The starting design is a nanobody that sits against a transferase from Pseudomonadota, using all three CDR loops and part of its framework. Structures and outcomes here are computed, so every change in binding is a prediction rather than a measurement.

Target: MKASLRRRLWQPVKMLVSRLWGTRMVGGFVRGDGTWLPHTRLSNTTVVFARERLDVGDHVFIGHFSVLDATYGLRIGEGCQIGFFTGIFTHSSHAAIRLYGREYVRVPEKKAYFTAPVDIGDYCFVGAHATLLPGTRLGRGSIVSAYSLVSGEHPDFAILAGQPAKVVGDTRRMDERLLREHPELMPFYEAWAGGLPGALMAADAAAETVAPPMPSPTAPTSTARSGPSSASPTTPSSSP

Starting nanobody: EVQLVESGGGLVQAGGSLRLSCVASGIKKLSSMMAWYRQPPGNERDWVATIGNGWTDYADSVKGRFTVSRDNAKNTLYLQMNSLEPEDTATYYCWDFGRRIWGQGTLVTVSS

The two are predicted to dock like this:
């Protein structure tokens, strides 16, 4: 038997065996409230801290080698896809380790310990190697581009990119074009979005002219600006 | 239409207490995760407290003084604020994570 033919014949066997011990997606998920989510899939390589505080919707994909820190509350909306090698964090000890020194490990409740929940709206896509800092709030139907560093609150349907991430586009512009090319998909889009892209953009424009914008919430640990080195959260709250 | 309406704010002396309420209308029940935020005058909105199923969390600045709770039968979220300090002066908002809506806010003023 030629060596190349033998390798081809053994490849299916190697693939089958590796699925028992290797990286894979695990179908189904039990939420902290006991709800069964039959269509949500989590990689067996992804680490979840405080899993009971992860409020995830169904139809969610959470890719390989990611870290989900739900310690201070993490919500991931229905239909989201979280890419490979992502980090989602609800806390940081970056100041506390310096202020406490060697006492850090002995003190159970620490001052200058930055915490805030993370909230990801429905049908968001988080690209590979993205990092979401404490207090991040993504609007529904948003894209986080690969390698982005995200903090703060962002509107629905945003395309985010960069370190620090900025809004660089609107997913509804692309989706409007795609739905014209594939009109059979319109009912599926409308079912979660509550309208078609053009109508939703028009409604937002009308609301902007009638009502003043709500002030954005900023958690002290979630407002880190991109520094050259750590993307660490900023200093504590800005209260009086 | 789904609305959140905060109430219970007002003027209080330092060291005093207030209880805030957030009543939801147009829905059958609150989302599993709910939060309180506050916006001090001239500043950005800060996270205060979160309540989930069987757990609560608090920002460091309010831990031990504030207690978040809810009554699901009344669709009401509460914030009990004790030992109030002038730094607690802010407009307080409730947030529904699942529905992604804010309330209108209720002003709390703590005088020294």
């Amino acid at each position: 038997m030629k060596a190349s033919l033998r390798r081809r014949l053994w490849q299916p066997v190697k693939m089958l065996v590796s699925r028992l011990w290797g990286t894979r997606m695990v179908g189904g998920f039990v939420r902290g409230d006991g709800t069964w989510l039959p269509h949500t899939r989590l990689s067996n390589t992804t680490v979840v801290f405080a899993r009971e505080r992860l409020d995830v919707g169904d139809h969610v994909f959470i890719g390989h080698f990611s870290v989900l820190d739900a310690t201070y509350g993490l919500r991931i909306g229905e239909g989201c896809q979280i890419g490979f090698f992502t980090g989602i964090f609800t806390h940081s000890s970056h100041a506390a380790i310096r202020l406490y020194g060697r006492e850090y490990v002995r003190v159970p409740e620490k001052k200058a310990y930055f915490t805030a929940p993370v909230d990801i709206g429905d049908y968001c896509f988080v690209g590979a190697h993205a990092t979401l800092l404490p207090g991040t709030r993504l609007g529904r139907g948003s894209i986080v581009s690969a390698y982005s560093l995200v903090s703060g609150e962002h509107p629905d349907f945003a395309i985010l990119a960069g370190q620090p991430a900025k809004v660089v586009g609107d997913t509804r512009r692309m989706d409007e074009r795609l739905l014209r090319e594939h009109p059979e998909l319109m009912p599926f889009y409308e079912a979660w979005a509550g309208g078609l892209p053009g109508a939703l953009m028009a409604a937002d424009a009308a609301a902007e002219t009638v009502a003043p914008p709500m002030p954005s919430p900023t958690a002290p640990t979630s407002t880190a600006r991109s520094g050259p080195s750590s993307a660490s959260p900023t200093t504590p709250s800005s209260s009086p | 239409e789904v609305q959140l309406v905060e109430s219970g704010g007002g003027l209080v002396q330092a060291g005093g207490s207030l209880r805030l309420s957030c009543v939801a209308s147009g829905i059958k029940k609150l989302s599993s995760m709910m939060a309180w935020y506050r916006q001090p005058p001239g500043n950005e909105r800060d996270w205060v407290a979160t309540i989930g199923n069987g757990w609560t969390d608090y920002a460091d600045s309010v831990k031990g003084r504030f207690t978040v709770s809810r009554d699901n039968a009344k669709n009401t979220l509460y914030l009990q604020m004790n030992s109030l300090e002038p730094e607690d002066t802010a407009t307080y908002y409730c947030w529904d994570f699942g529905r992604r809506i804010w309330g209108q806010g209720t002003l709390v003023t703590v005088s020294s």

Residues are numbered sequentially along each chain, not by an antibody scheme. In CDR1, Ser32 and Met33 meet the target's Asp55. In CDR2, Trp55 and Asp57 reach its Arg53, while framework Trp47 lies across target residues 115 to 117. The CDR3 residues Trp95, Phe97 and Arg100 gather around the target's Asp119. This design is the first baseline, and each variant is compared with the best so far.

The first variant combines S32R, N53D, G98L and R100Y, and predicted affinity decreases sharply. The binder shifts position. Tyr100 finds the target's Arg75 and Asp122 but gives up arginine's salt bridge to Asp119, and Leu98 only grazes Arg75. Arg32 pairs with the target's Asp33 and Asp55, though it nears Arg31, while Asp53 brings negative charge close to Asp33. No single mutation can be blamed.

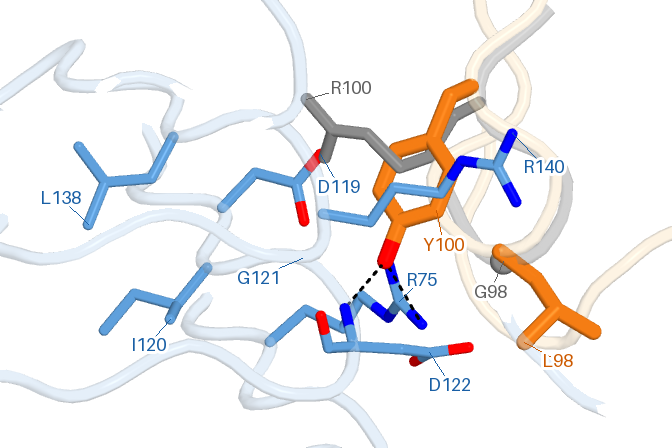
R100Y and G98L near target Arg75, Asp119 and Asp122, with old side chains in gray, new ones in orange and target residues in blue. The close-ups each come from a single predicted structure, whose polar contacts are dashed; the discussion ignores those that don't recur across predictions.

With D57V in CDR2, the modelled interface improves. Asp57 forms a salt bridge with the target's Arg53 and rests against Tyr72, whereas valine simply packs against both. A compact nonpolar group may suit the tyrosine ring and arginine stem better than a charge that must shed water. D57V joins the baseline.

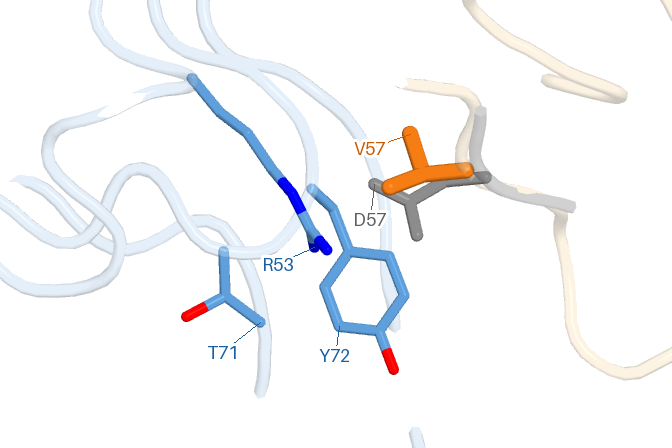
D57V beside target Arg53, Thr71 and Tyr72.

Next come S32T, Y58F, F97G and G98I together, and the modelled interface deteriorates badly. Glycine at 97 makes a backbone hydrogen bond to the target's Arg75 but has no ring to cover Arg75, Pro117 and Asp119. Ile98 does lean on Arg75, while Thr32 loses the hydrogen bond to Asp55 and Phe58 stays peripheral. The binder also moves. The missing ring is a plausible cause, though it is not isolated here.

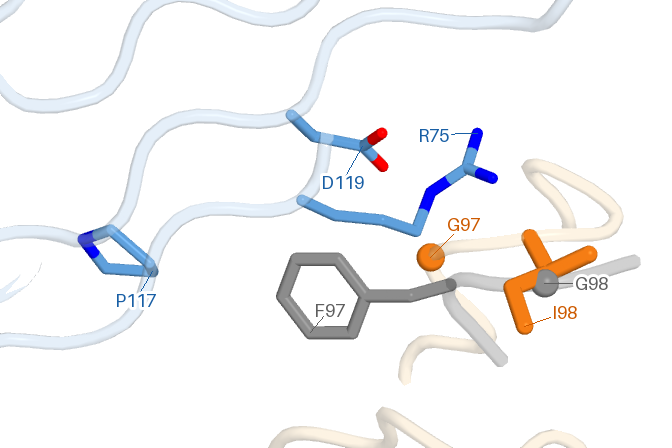
F97G and G98I with target Arg75, Pro117 and Asp119.

V57W brings a large decrease in predicted affinity. Where valine fits against the target's Arg53 and Tyr72, tryptophan leaves the complex without a reliable placement, so its contacts cannot be read. It may simply be too bulky.

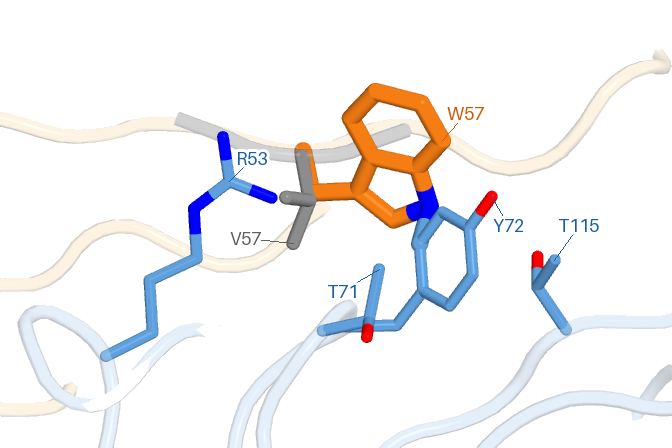
V57W with target Arg53, Tyr72 and Thr115.

K29E reverses a charge in CDR1, and predicted affinity is essentially unchanged. Neither side chain makes lasting contact with the target. Elsewhere, a salt bridge between the binder's Lys63 and the target's Glu109 disappears at no apparent cost.

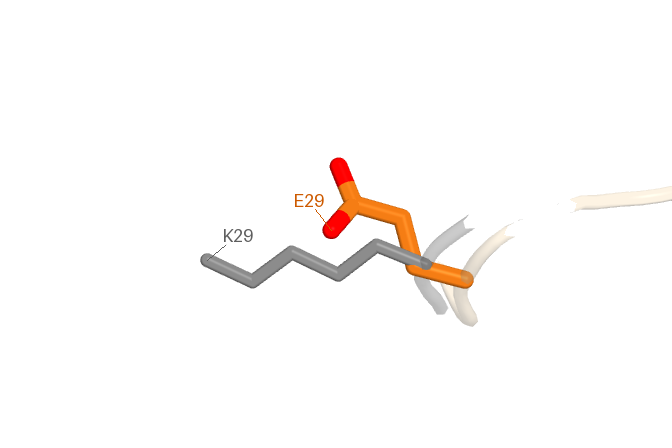
K29E, with no target residue close enough to draw.

S32D also leaves the modelled interface about level. Serine's hydrogen bond to the target's Asp55 gives way to a salt bridge with Arg31, but the new carboxylate sits near Asp33 and Asp55. Attraction and repulsion may cancel.

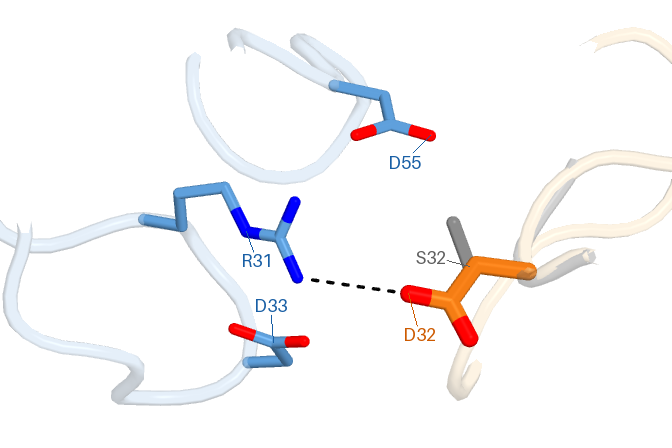
S32D among target Arg31, Asp33 and Asp55.

For G98S in CDR3, predicted affinity holds steady. The binder shifts, yet serine, like glycine, only brushes the target's Arg75.

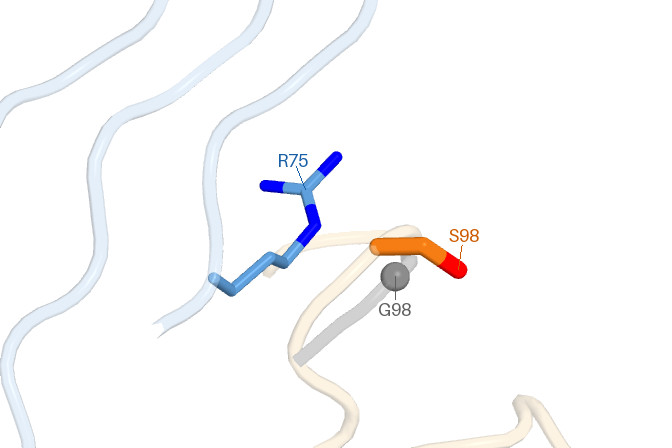
G98S near target Arg75.

G98Q at the same position makes no real difference to the modelled interface. Glutamine is long enough to lie against the target's Arg75, but the extra contact seems to be worth little.

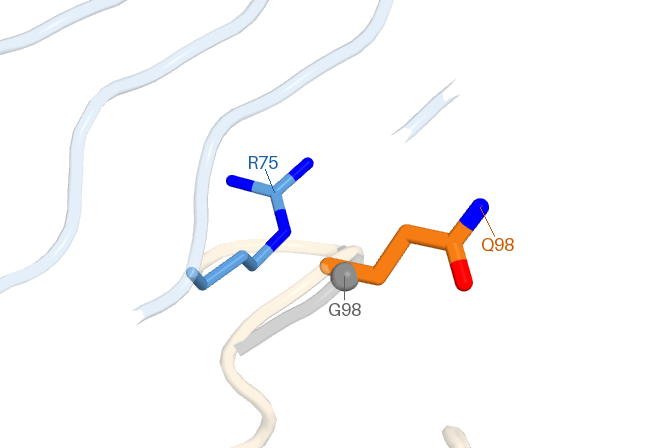
G98Q alongside target Arg75.

When S32R is made alone, predicted affinity increases. Arginine replaces serine's hydrogen bond to the target's Asp55 with a salt bridge, and packs against both Asp55 and Arg31. Its reach and charge apparently outweigh the nearby positive charge of Arg31. The same mutation was in the first variant, which shows how a combination can hide a useful change. S32R is carried forward with D57V.

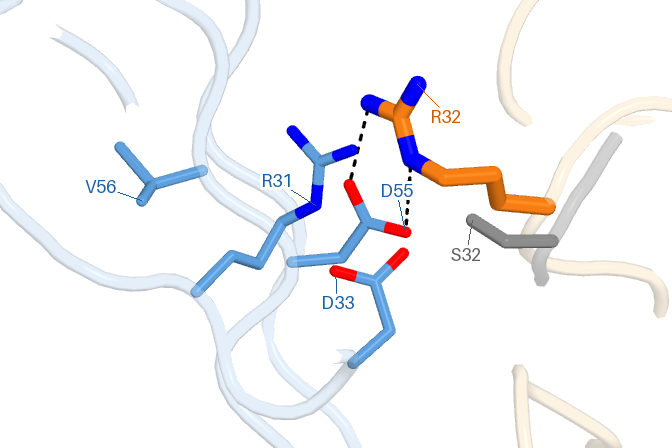
S32R with target Arg31, Asp33 and Asp55.

F97W enlarges a CDR3 ring, and the modelled interface deteriorates. Tryptophan still covers the target's Arg75, Pro117 and Asp119 and adds Val118, but the backbone hydrogen bond that Phe97 makes to Arg75 in this baseline is gone. The binder's Met33 also loses touch with Leu74 and Arg75, and its Asn53 stops bonding to Asp33. The larger ring probably disturbs the surrounding fit.

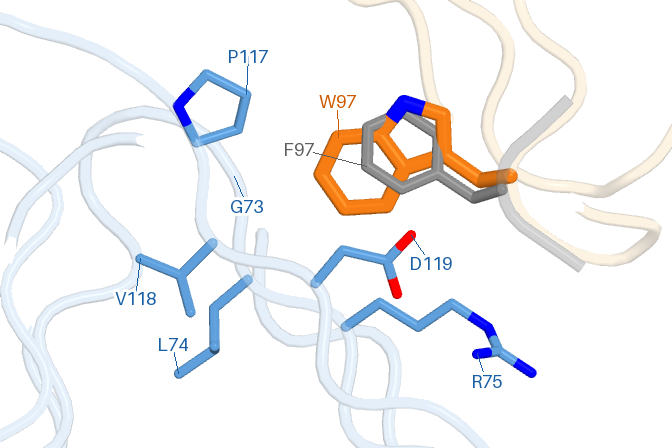
F97W against target Arg75, Pro117, Val118 and Asp119.

After N53T in CDR2, predicted affinity stays much the same. Threonine rests against the target's Asp33 where asparagine makes a hydrogen bond, and the binder's Arg100 picks up contact with Gly139. That hydrogen bond looks dispensable.

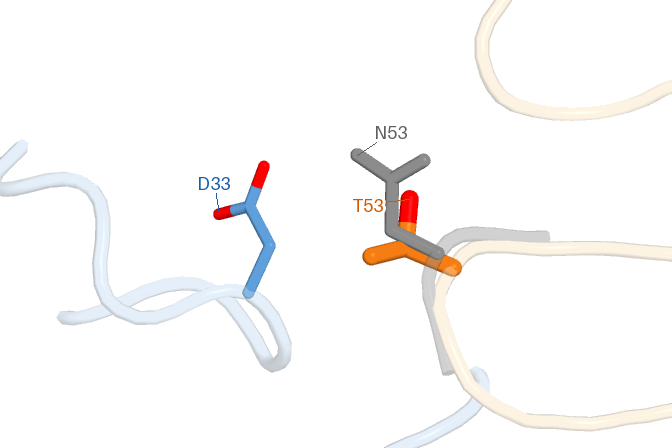
N53T next to target Asp33.

The next variant carries K28P, Y58F, R99H and R100Q, and the modelled interface improves. Positions 28 and 99 have no lasting target contact before or after, and 58 still just skims the target's Tyr72. The clearest change is at 100, where arginine pairs with Asp119 but sits near the like charge of Arg75. Neutral glutamine packs against Asp119, keeps the hydrogen bond to the Leu138 backbone and reaches the Arg140 backbone too.

Elsewhere, the binder's Trp95 and Trp102 gain hydrogen bonds to the target's Asp119 and Glu153 respectively, while its Asn53 trades a hydrogen bond to Asp33 for packing. Relief of repulsion at 100 could contribute, but the credit belongs to the set, and all four mutations enter the baseline.

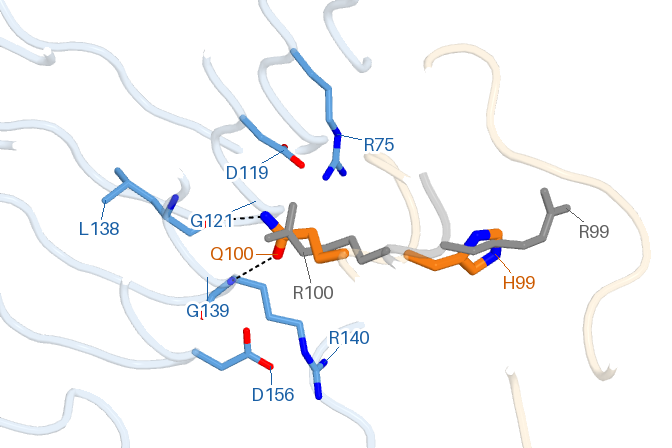
R100Q and R99H near target Arg75, Asp119, Leu138 and Arg140.

F58L in CDR2 leaves predicted affinity about where it is. Both side chains make only glancing contact with the target's Tyr72, so a ring seems unnecessary here.

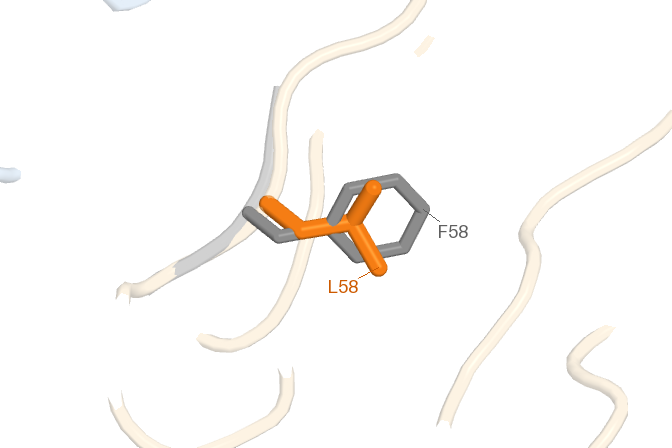
F58L, with no target residue near enough to be shown.

With F97R, predicted affinity decreases steeply. Arginine keeps the contacts with the target's Arg75, forms a salt bridge with Asp119 and hydrogen-bonds to the Val118 backbone. However, it no longer covers Pro117, and the binder's Gln100 loses its hold on Asp119, Leu138 and Arg140. The new polar contacts apparently cannot replace a well-fitted ring and the neighboring interactions.

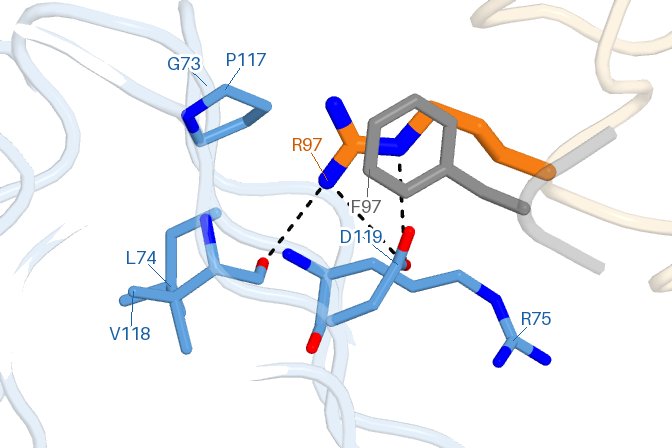
F97R with target Arg75, Pro117, Val118 and Asp119.

Combining W55Y, V57M, W95F and G98D makes the modelled interface deteriorate severely. Tyr55 keeps the target's Arg53 but loses Gly73 and the hydrogen bond to the Glu52 backbone, and Met57 retains only Tyr72. Phe95 still touches Arg137 but lacks the indole NH that bonds to Asp119. Asp98 pairs with Arg75 while approaching the like charge of Asp55. The binder's Met33 also loses much of its packing, and the damage cannot be assigned to one mutation.

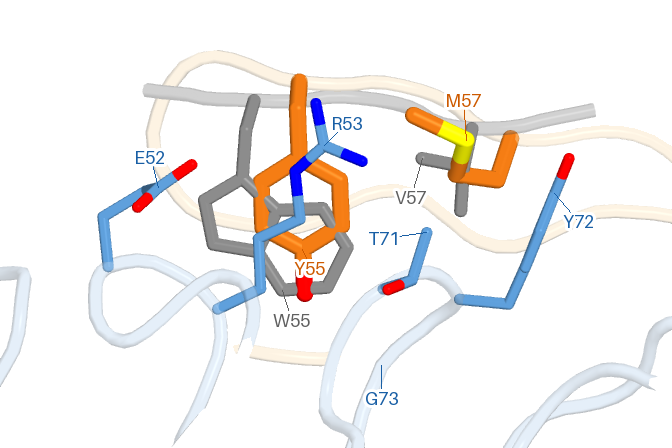
V57M and W55Y beside target Glu52, Arg53, Tyr72 and Gly73.

The best design overall carries K28P, S32R, D57V, Y58F, R99H and R100Q. Its interface is modelled with confidence, and its predicted affinity is far higher than that of the start.

Final nanobody: EVQLVESGGGLVQAGGSLRLSCVASGIPKLSRMMAWYRQPPGNERDWVATIGNGWTVFADSVKGRFTVSRDNAKNTLYLQMNSLEPEDTATYYCWDFGHQIWGQGTLVTVSS

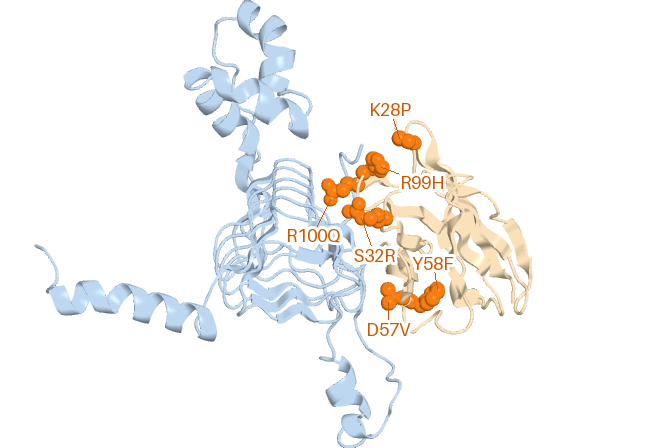
The final complex, with the target in pale blue, the binder in pale orange and the side chains that differ from the start as orange spheres.

For this target, the predictions favor a long, positive side chain at binder position 32 to pair with the target's Asp55, and a compact nonpolar one at 57 against Arg53 and Tyr72. At 97 they favor phenylalanine, spanning Arg75, Pro117 and Asp119. Glutamine at 100 suits the target backbone at Leu138 and Arg140, though it is supported only as part of a set. The binder's Met33 and its tryptophans at 47, 55, 95 and 102 carry much of the remaining modelled interface, but none is tested alone.

Positions 29, 53, 58 and 98 tolerate the single mutations tried without a predicted gain. The changes to avoid are tryptophan at 57 and a larger or positively charged residue at 97. Across these models, a new salt bridge is no guarantee of improvement, and it needs weighing against nearby charges and the packing it displaces.